# Reading an antibody against an excisionase-family protein, one mutation at a time

Let's open on a lysine. It sits on a helix of our target, an excisionase family DNA binding protein from Actinomycetaceae, and our starting antibody surrounds it with acid. Every structure and every effect on binding in this talk is calculated; nothing has been measured.

Target: MTVKKPTTTDALNLSVKKFALMCDMSESTVRSLIDRGELRGIRIGTVVRIPVSEFKRLGLDSPTVREVA

Starting antibody: VH: QVQLVQSGGEVKKPGASVKVSCKASGYSLTDDLLSWVRQAPGQGLEWMGWIDAEEDLTNYEQKFQGRVTMTTDTSTGTAYMELRSLTSDDTAVYYCARLSFIGDGDDDSRNFDVWGQGTTVTVSS VL: DIQLTQSPDSLAVSLGERATINCKSSQSLYFKLEKKNYLAWYQQKPGQPPKLLIYWASTRASGVPDRFSGSGSGTDFTLTISSLQAEDVAVYYCQQDRRRPKTFGGGTKVDIK

That lysine is the target's Lys18. In the starting model, heavy Asp52 and Glu54 both form salt bridges with it, and the backbone of heavy Thr30 hydrogen-bonds to it. Next door, heavy Asp32 pairs with target Lys17, while heavy Phe101 lies against the helix around target Leu21. Further along, heavy residues 55 to 59 follow the target's loops and its Arg49, and the light chain covers the stretch from Asp24 to Thr29. Numbers run sequentially along each chain.

## 1. Light R100Y/D97T

Against the starting design, light R100Y/D97T is predicted to leave us a better binder, so both mutations are carried forward. Light Asp97 sat near target Asp24, acid facing acid; Thr97 only grazes it. Light Arg100 had a salt bridge with target Asp61. Tyr100 gives that up, still rests on Asp61, and its side chain hydrogen-bonds to the backbone of Met22. Relieving the acid-acid repulsion may help, but the two mutations can't be separated.

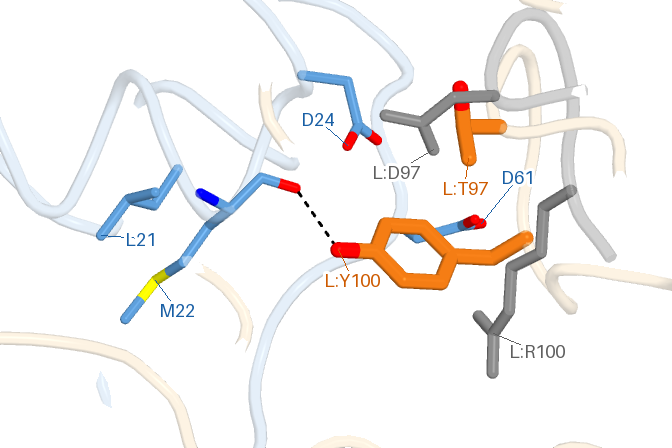
Light R100Y and D97T near target Leu21, Met22, Asp24 and Asp61, with old side chains gray, new ones orange and target residues blue. Each close-up shows one of several predicted models, with close polar atoms joined by dashes; the text counts only contacts that most of the models share.

## 2. Light E34T

Taken on its own, light E34T appears to disfavor binding in the model, so Glu34 stays. Glu34 hydrogen-bonds to target Ser26 and Thr29 and touches Met25. Thr34 keeps contact with Met25 and Thr29 but loses every hydrogen bond. Light Lys102 also loses its salt bridge with Asp24. My inference is that threonine is too short to replace the glutamate's polar reach.

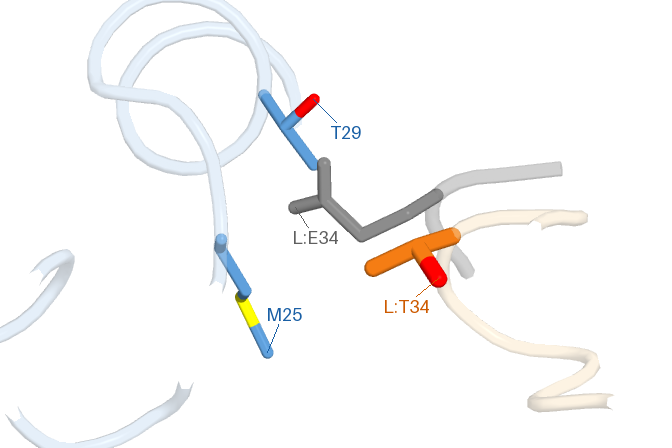
Light E34T beside target Met25 and Thr29, with the old binder laid onto the new pose.

## 3. Heavy E55V/L57Q/D106T, light Y100L

Here's my read on this four-mutation mutant: probably a large loss in predicted affinity, and the best design so far doesn't change. Val55 drops Glu55's salt bridge with target Arg49 and its contact with Leu14. Gln57 stays on Pro63 but leaves Val65. Light Leu100 loses Tyr100's contacts with Met22 and Asp61, while Thr106 merely brushes Ser28. Losing both charge pairing and nonpolar contact plausibly hurts, though we can't say which mutation costs most.

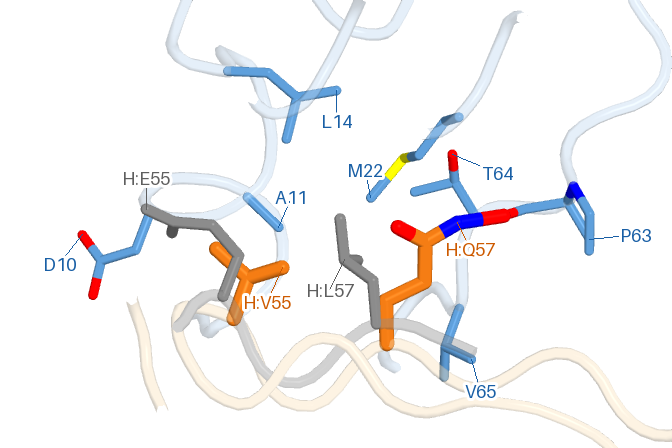
Heavy L57Q and E55V, with target Asp10, Ala11, Leu14, Met22, Pro63, Thr64 and Val65.

## 4. Heavy D56A

The D56A variant's predicted affinity probably stays level with the best design so far, which keeps Asp56. Asp56 has a salt bridge with target Arg66, and alanine can't make one. What survives is the hydrogen bond between the two backbones. So this salt bridge, taken alone, seems to add little in the model.

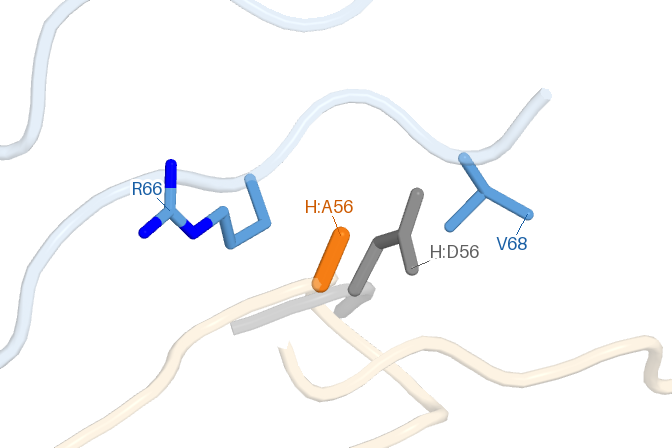
Heavy D56A near target Arg66 and Val68.

## 5. Heavy D106S

Against the best design so far, D106S is predicted to leave the binder essentially unchanged, and it isn't adopted. Asp106 has no lasting contact with the target, and Ser106 just skims Ser28. Elsewhere, the side chain of heavy Thr58 loses a hydrogen bond to the backbone of Thr64. With so little riding on Asp106, a neutral result is plausible.

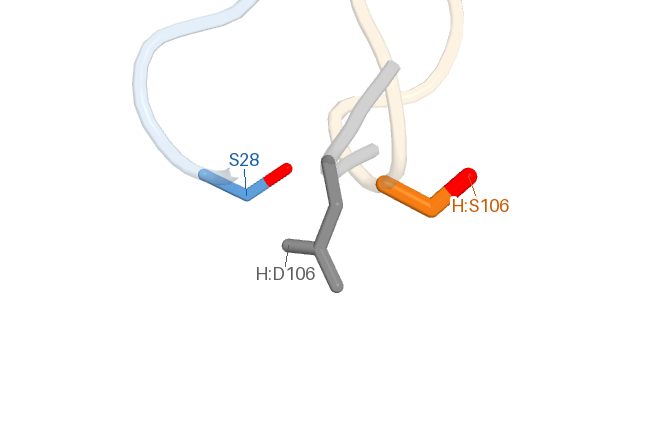
Heavy D106S near target Ser28.

## 6. Heavy D31E

Taken on its own, D31E appears to be binding-neutral by prediction, and Asp31 remains. Residue 31 hydrogen-bonds to target Lys17 through its own backbone, before and after. That probably explains why a longer side chain with the same charge changes so little.

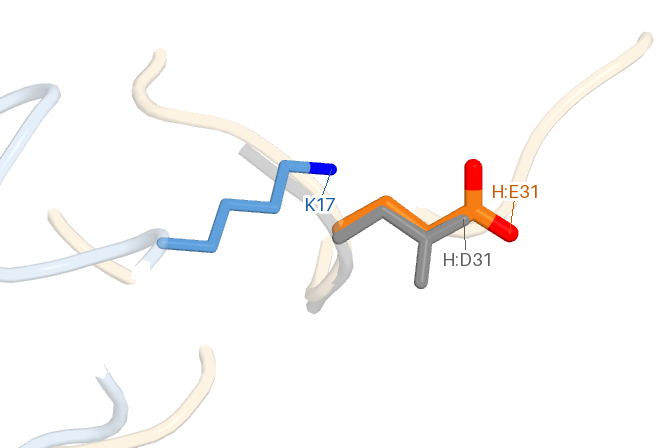
Heavy D31E near target Lys17.

## 7. Heavy D31G/D32E/D106E, light E34P

Here's my read on this mutant: probably a large loss in predicted affinity, so none of it is kept. Gly31 retains the backbone hydrogen bond to target Lys17, and Glu32 retains the salt bridge there. Glu106 lightly meets Ser26, Ser28 and Thr29. Light Pro34, however, loses all of Glu34's contacts. Proline's side chain can't hydrogen-bond, which makes it a reasonable suspect, but the mutations arrived together.

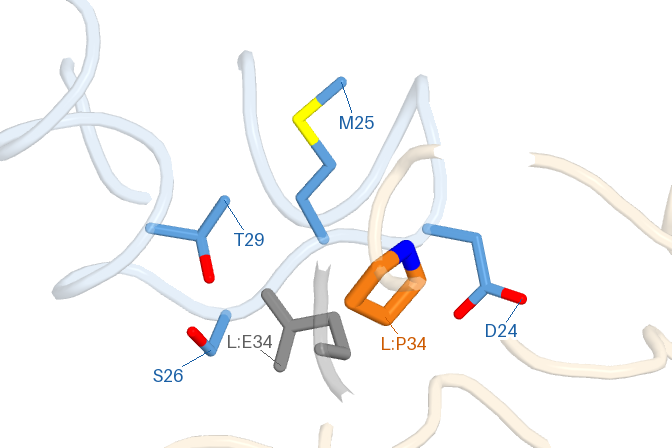
Light E34P near target Asp24, Met25, Ser26 and Thr29.

## 8. Heavy T58Y

The T58Y variant's predicted affinity probably rises above the best design so far, and Tyr58 is carried forward. The backbone hydrogen bond with target Thr64 stays. Thr58's side-chain hydrogen bond to the Thr64 backbone goes, but Tyr58 now lies against both Thr64 and Arg66. The backbone of heavy Met70 also picks up a hydrogen bond to Arg66. The likely benefit is the larger aromatic surface.

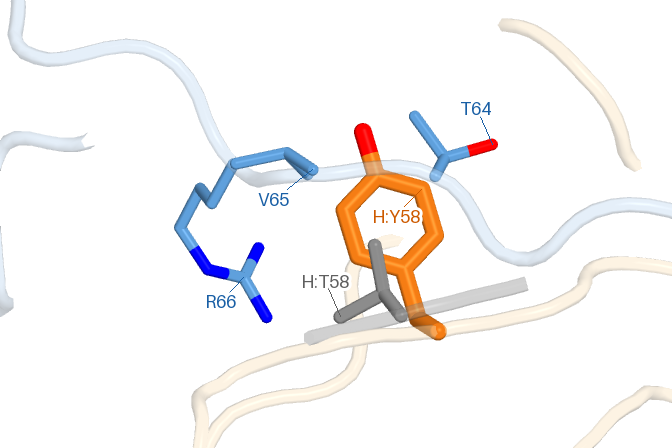
Heavy T58Y with target Thr64, Val65 and Arg66.

## 9. Heavy Y58E/F101M

Against the best design so far, Y58E/F101M is predicted to leave us a poorer binder, so both positions stay as they were. Glu58 still touches target Arg66 but leaves Thr64. Met101 holds on to Lys17, Ala20 and Leu21 and loses Glu27. Both mutations remove an aromatic ring, a plausible shared cost, though we can't divide the blame.

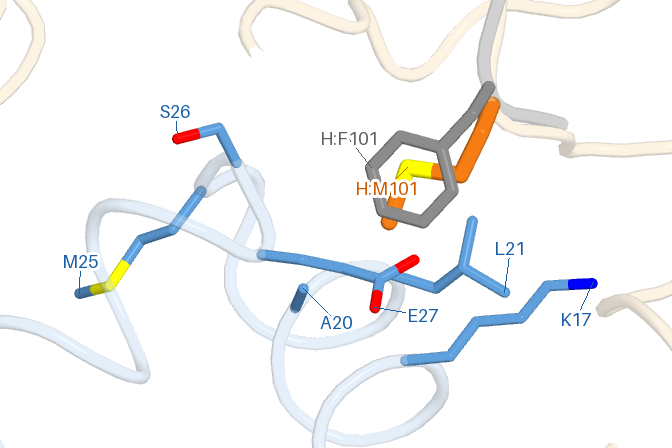
Heavy F101M among target Lys17, Ala20, Leu21, Met25, Ser26 and Glu27.

## 10. Heavy D32I/D56H

Taken together, D32I and D56H appear to disfavor binding in the prediction, and neither is kept. Ile32 gives up the salt bridge with target Lys17 and only grazes Lys18 and Leu21. His56 gives up the one with Arg66. Since D56A was roughly neutral earlier, the lost charge at 32 is the likelier problem, but no mutant here tests it alone.

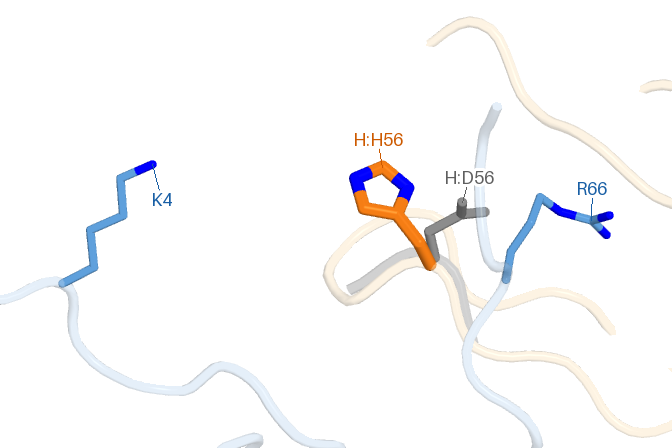
Heavy D56H near target Lys4 and Arg66.

## 11. Heavy E54T/F101I

Here's my read on E54T/F101I: probably a loss in predicted affinity, and the best design so far stands. Thr54 swaps the salt bridge with target Lys18 for a hydrogen bond. Ile101 touches only Leu21, where Phe101 also reached Lys17, Ala20 and Glu27. The smaller side chain at 101 probably covers less of the helix, but Thr54 may share the cost.

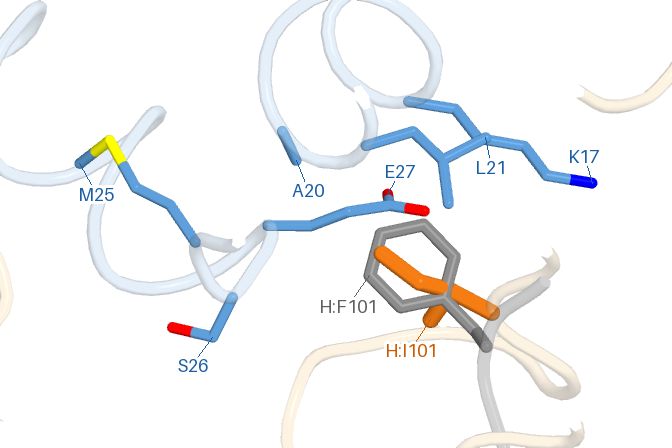
Heavy F101I among target Lys17, Ala20, Leu21, Met25, Ser26 and Glu27.

## 12. Heavy Y58V/F101Y

The Y58V/F101Y variant's predicted affinity probably sinks below the best design so far, so Tyr58 and Phe101 remain. Val58 keeps its backbone hydrogen bond with target Thr64 but no longer covers that residue. Tyr101 stays on Lys17 and Leu21 and loses Ala20 and Glu27. Valine's smaller surface may matter, as may the polar hydroxyl added at 101; the pair can't be untangled.

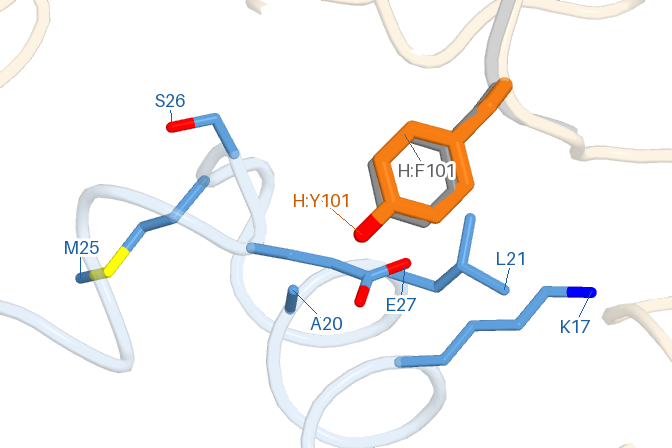
Heavy F101Y among target Lys17, Ala20, Leu21, Met25, Ser26 and Glu27.

## 13. Heavy R110T

Against the best design so far, R110T is predicted to leave the binder about the same, and Arg110 stays for now. That's surprising from the contacts. Arg110's side chain hydrogen-bonds to the backbone of target Asp24 and Met25 and lies on Leu21. Thr110 only skims that area, and heavy Glu55 loses its salt bridge with Arg49 too. The contacts don't explain why this costs so little.

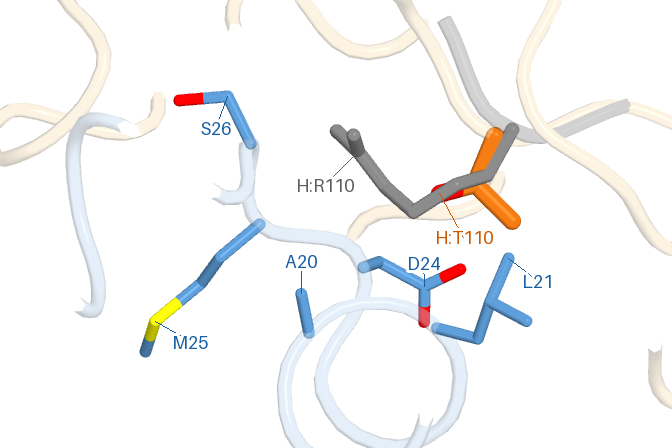
Heavy R110T near target Ala20, Leu21, Asp24, Met25 and Ser26.

## 14. Heavy I51E/E55R, light F31L/L33S

Taken together, these four mutations appear to disfavor binding in the model, and none is adopted. Arg55 trades salt bridges with target Lys5 and Arg49 for hydrogen bonds to Asn13, and now sits near Arg49 with the same charge. Light Leu31 leaves Met25, and light Ser33 leaves Thr29. Glu51 grazes Arg66, just as Ile51 did. Repulsion at Arg49 is a plausible contributor, not a proven one.

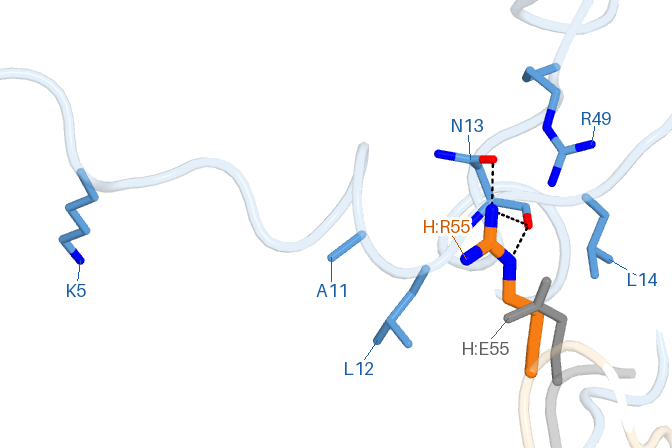
Heavy E55R with target Lys5, Ala11, Leu12, Asn13, Leu14 and Arg49.

## 15. Heavy D106Y, light K102Y

Here's my read on this pair: probably a large loss in predicted affinity, so Asp106 and light Lys102 stay. The model doesn't settle on a trustworthy binding arrangement, so there are no new contacts to interpret. Before the change, Lys102 forms a salt bridge with target Asp24, and Asp106 has no steady contact. Tyrosine can't replace that lysine's charge, which may contribute, but the bulk added at 106 could matter as well.

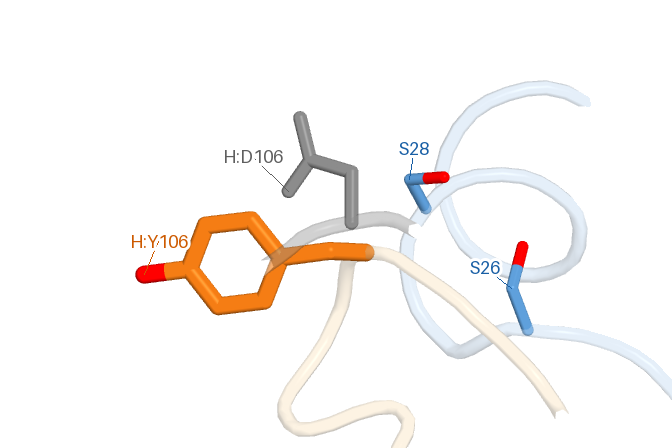
Heavy D106Y near target Ser26 and Ser28, with the variant laid onto the earlier design's pose.

## 16. Heavy E55Y/D108K/R110T, light T97N

The predicted affinity of this four-mutation variant probably rises above the best design so far, and all four are carried forward. Tyr55 gives up the salt bridges with target Lys5 and Arg49. In return it covers Leu12, Leu14 and Lys18, and its side chain hydrogen-bonds to the Ser15 backbone. Thr110 rests on Leu21. Lys108 and light Asn97 touch the target only lightly, as their predecessors did. Tyr55's broad nonpolar contact is an attractive explanation, but it isn't isolated.

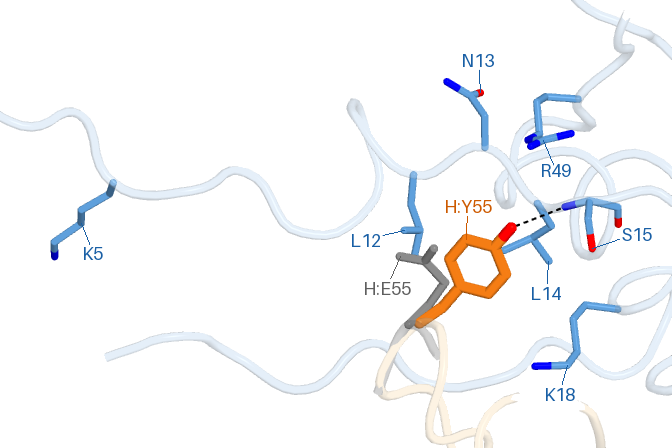
Heavy E55Y with target Lys5, Leu12, Asn13, Leu14, Ser15, Lys18 and Arg49.

## Where we end up

That last mutant is the overall best, with a large predicted improvement over the starting antibody. It carries heavy E55Y, T58Y, D108K and R110T, and light D97N and R100Y.

Final antibody: VH: QVQLVQSGGEVKKPGASVKVSCKASGYSLTDDLLSWVRQAPGQGLEWMGWIDAEYDLYNYEQKFQGRVTMTTDTSTGTAYMELRSLTSDDTAVYYCARLSFIGDGDDKSTNFDVWGQGTTVTVSS VL: DIQLTQSPDSLAVSLGERATINCKSSQSLYFKLEKKNYLAWYQQKPGQPPKLLIYWASTRASGVPDRFSGSGSGTDFTLTISSLQAEDVAVYYCQQNRRYPKTFGGGTKVDIK

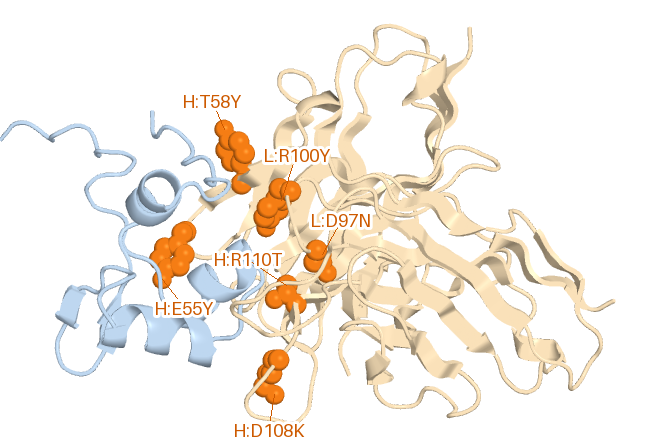
The whole final complex, target pale blue and binder pale orange, with the side chains that differ from the start as orange spheres.

## What this target wants from a binder

The predictions favor acids facing the helix lysines: heavy Asp32 toward Lys17, and Asp52 and Glu54 toward Lys18. Beside them, they favor phenylalanine at heavy 101. Methionine, isoleucine and tyrosine there all came in poorer mutants, though always with a partner mutation.

Heavy 58 wants tyrosine against Thr64 and Arg66; its gain over threonine is isolated. Tyrosine also looks good at heavy 55, over Leu12 and Leu14, but it came with company. Keep heavy Leu57 on the nearby nonpolar patch as well, with the same caution.

On the light chain, keep Glu34 for Ser26 and Thr29; even threonine alone is predicted to cost affinity. Tyr100 and Lys102 look worth keeping, and a small uncharged residue at 97 avoids placing acid near Asp24.

There is freedom too. Alanine at heavy 56, serine at 106, glutamate at 31 and threonine at 110 each look neutral when tested alone. What to avoid, on these predictions, is proline at light 34, added positive charge near Arg49, and trading away the aromatic residues at heavy 58 and 101.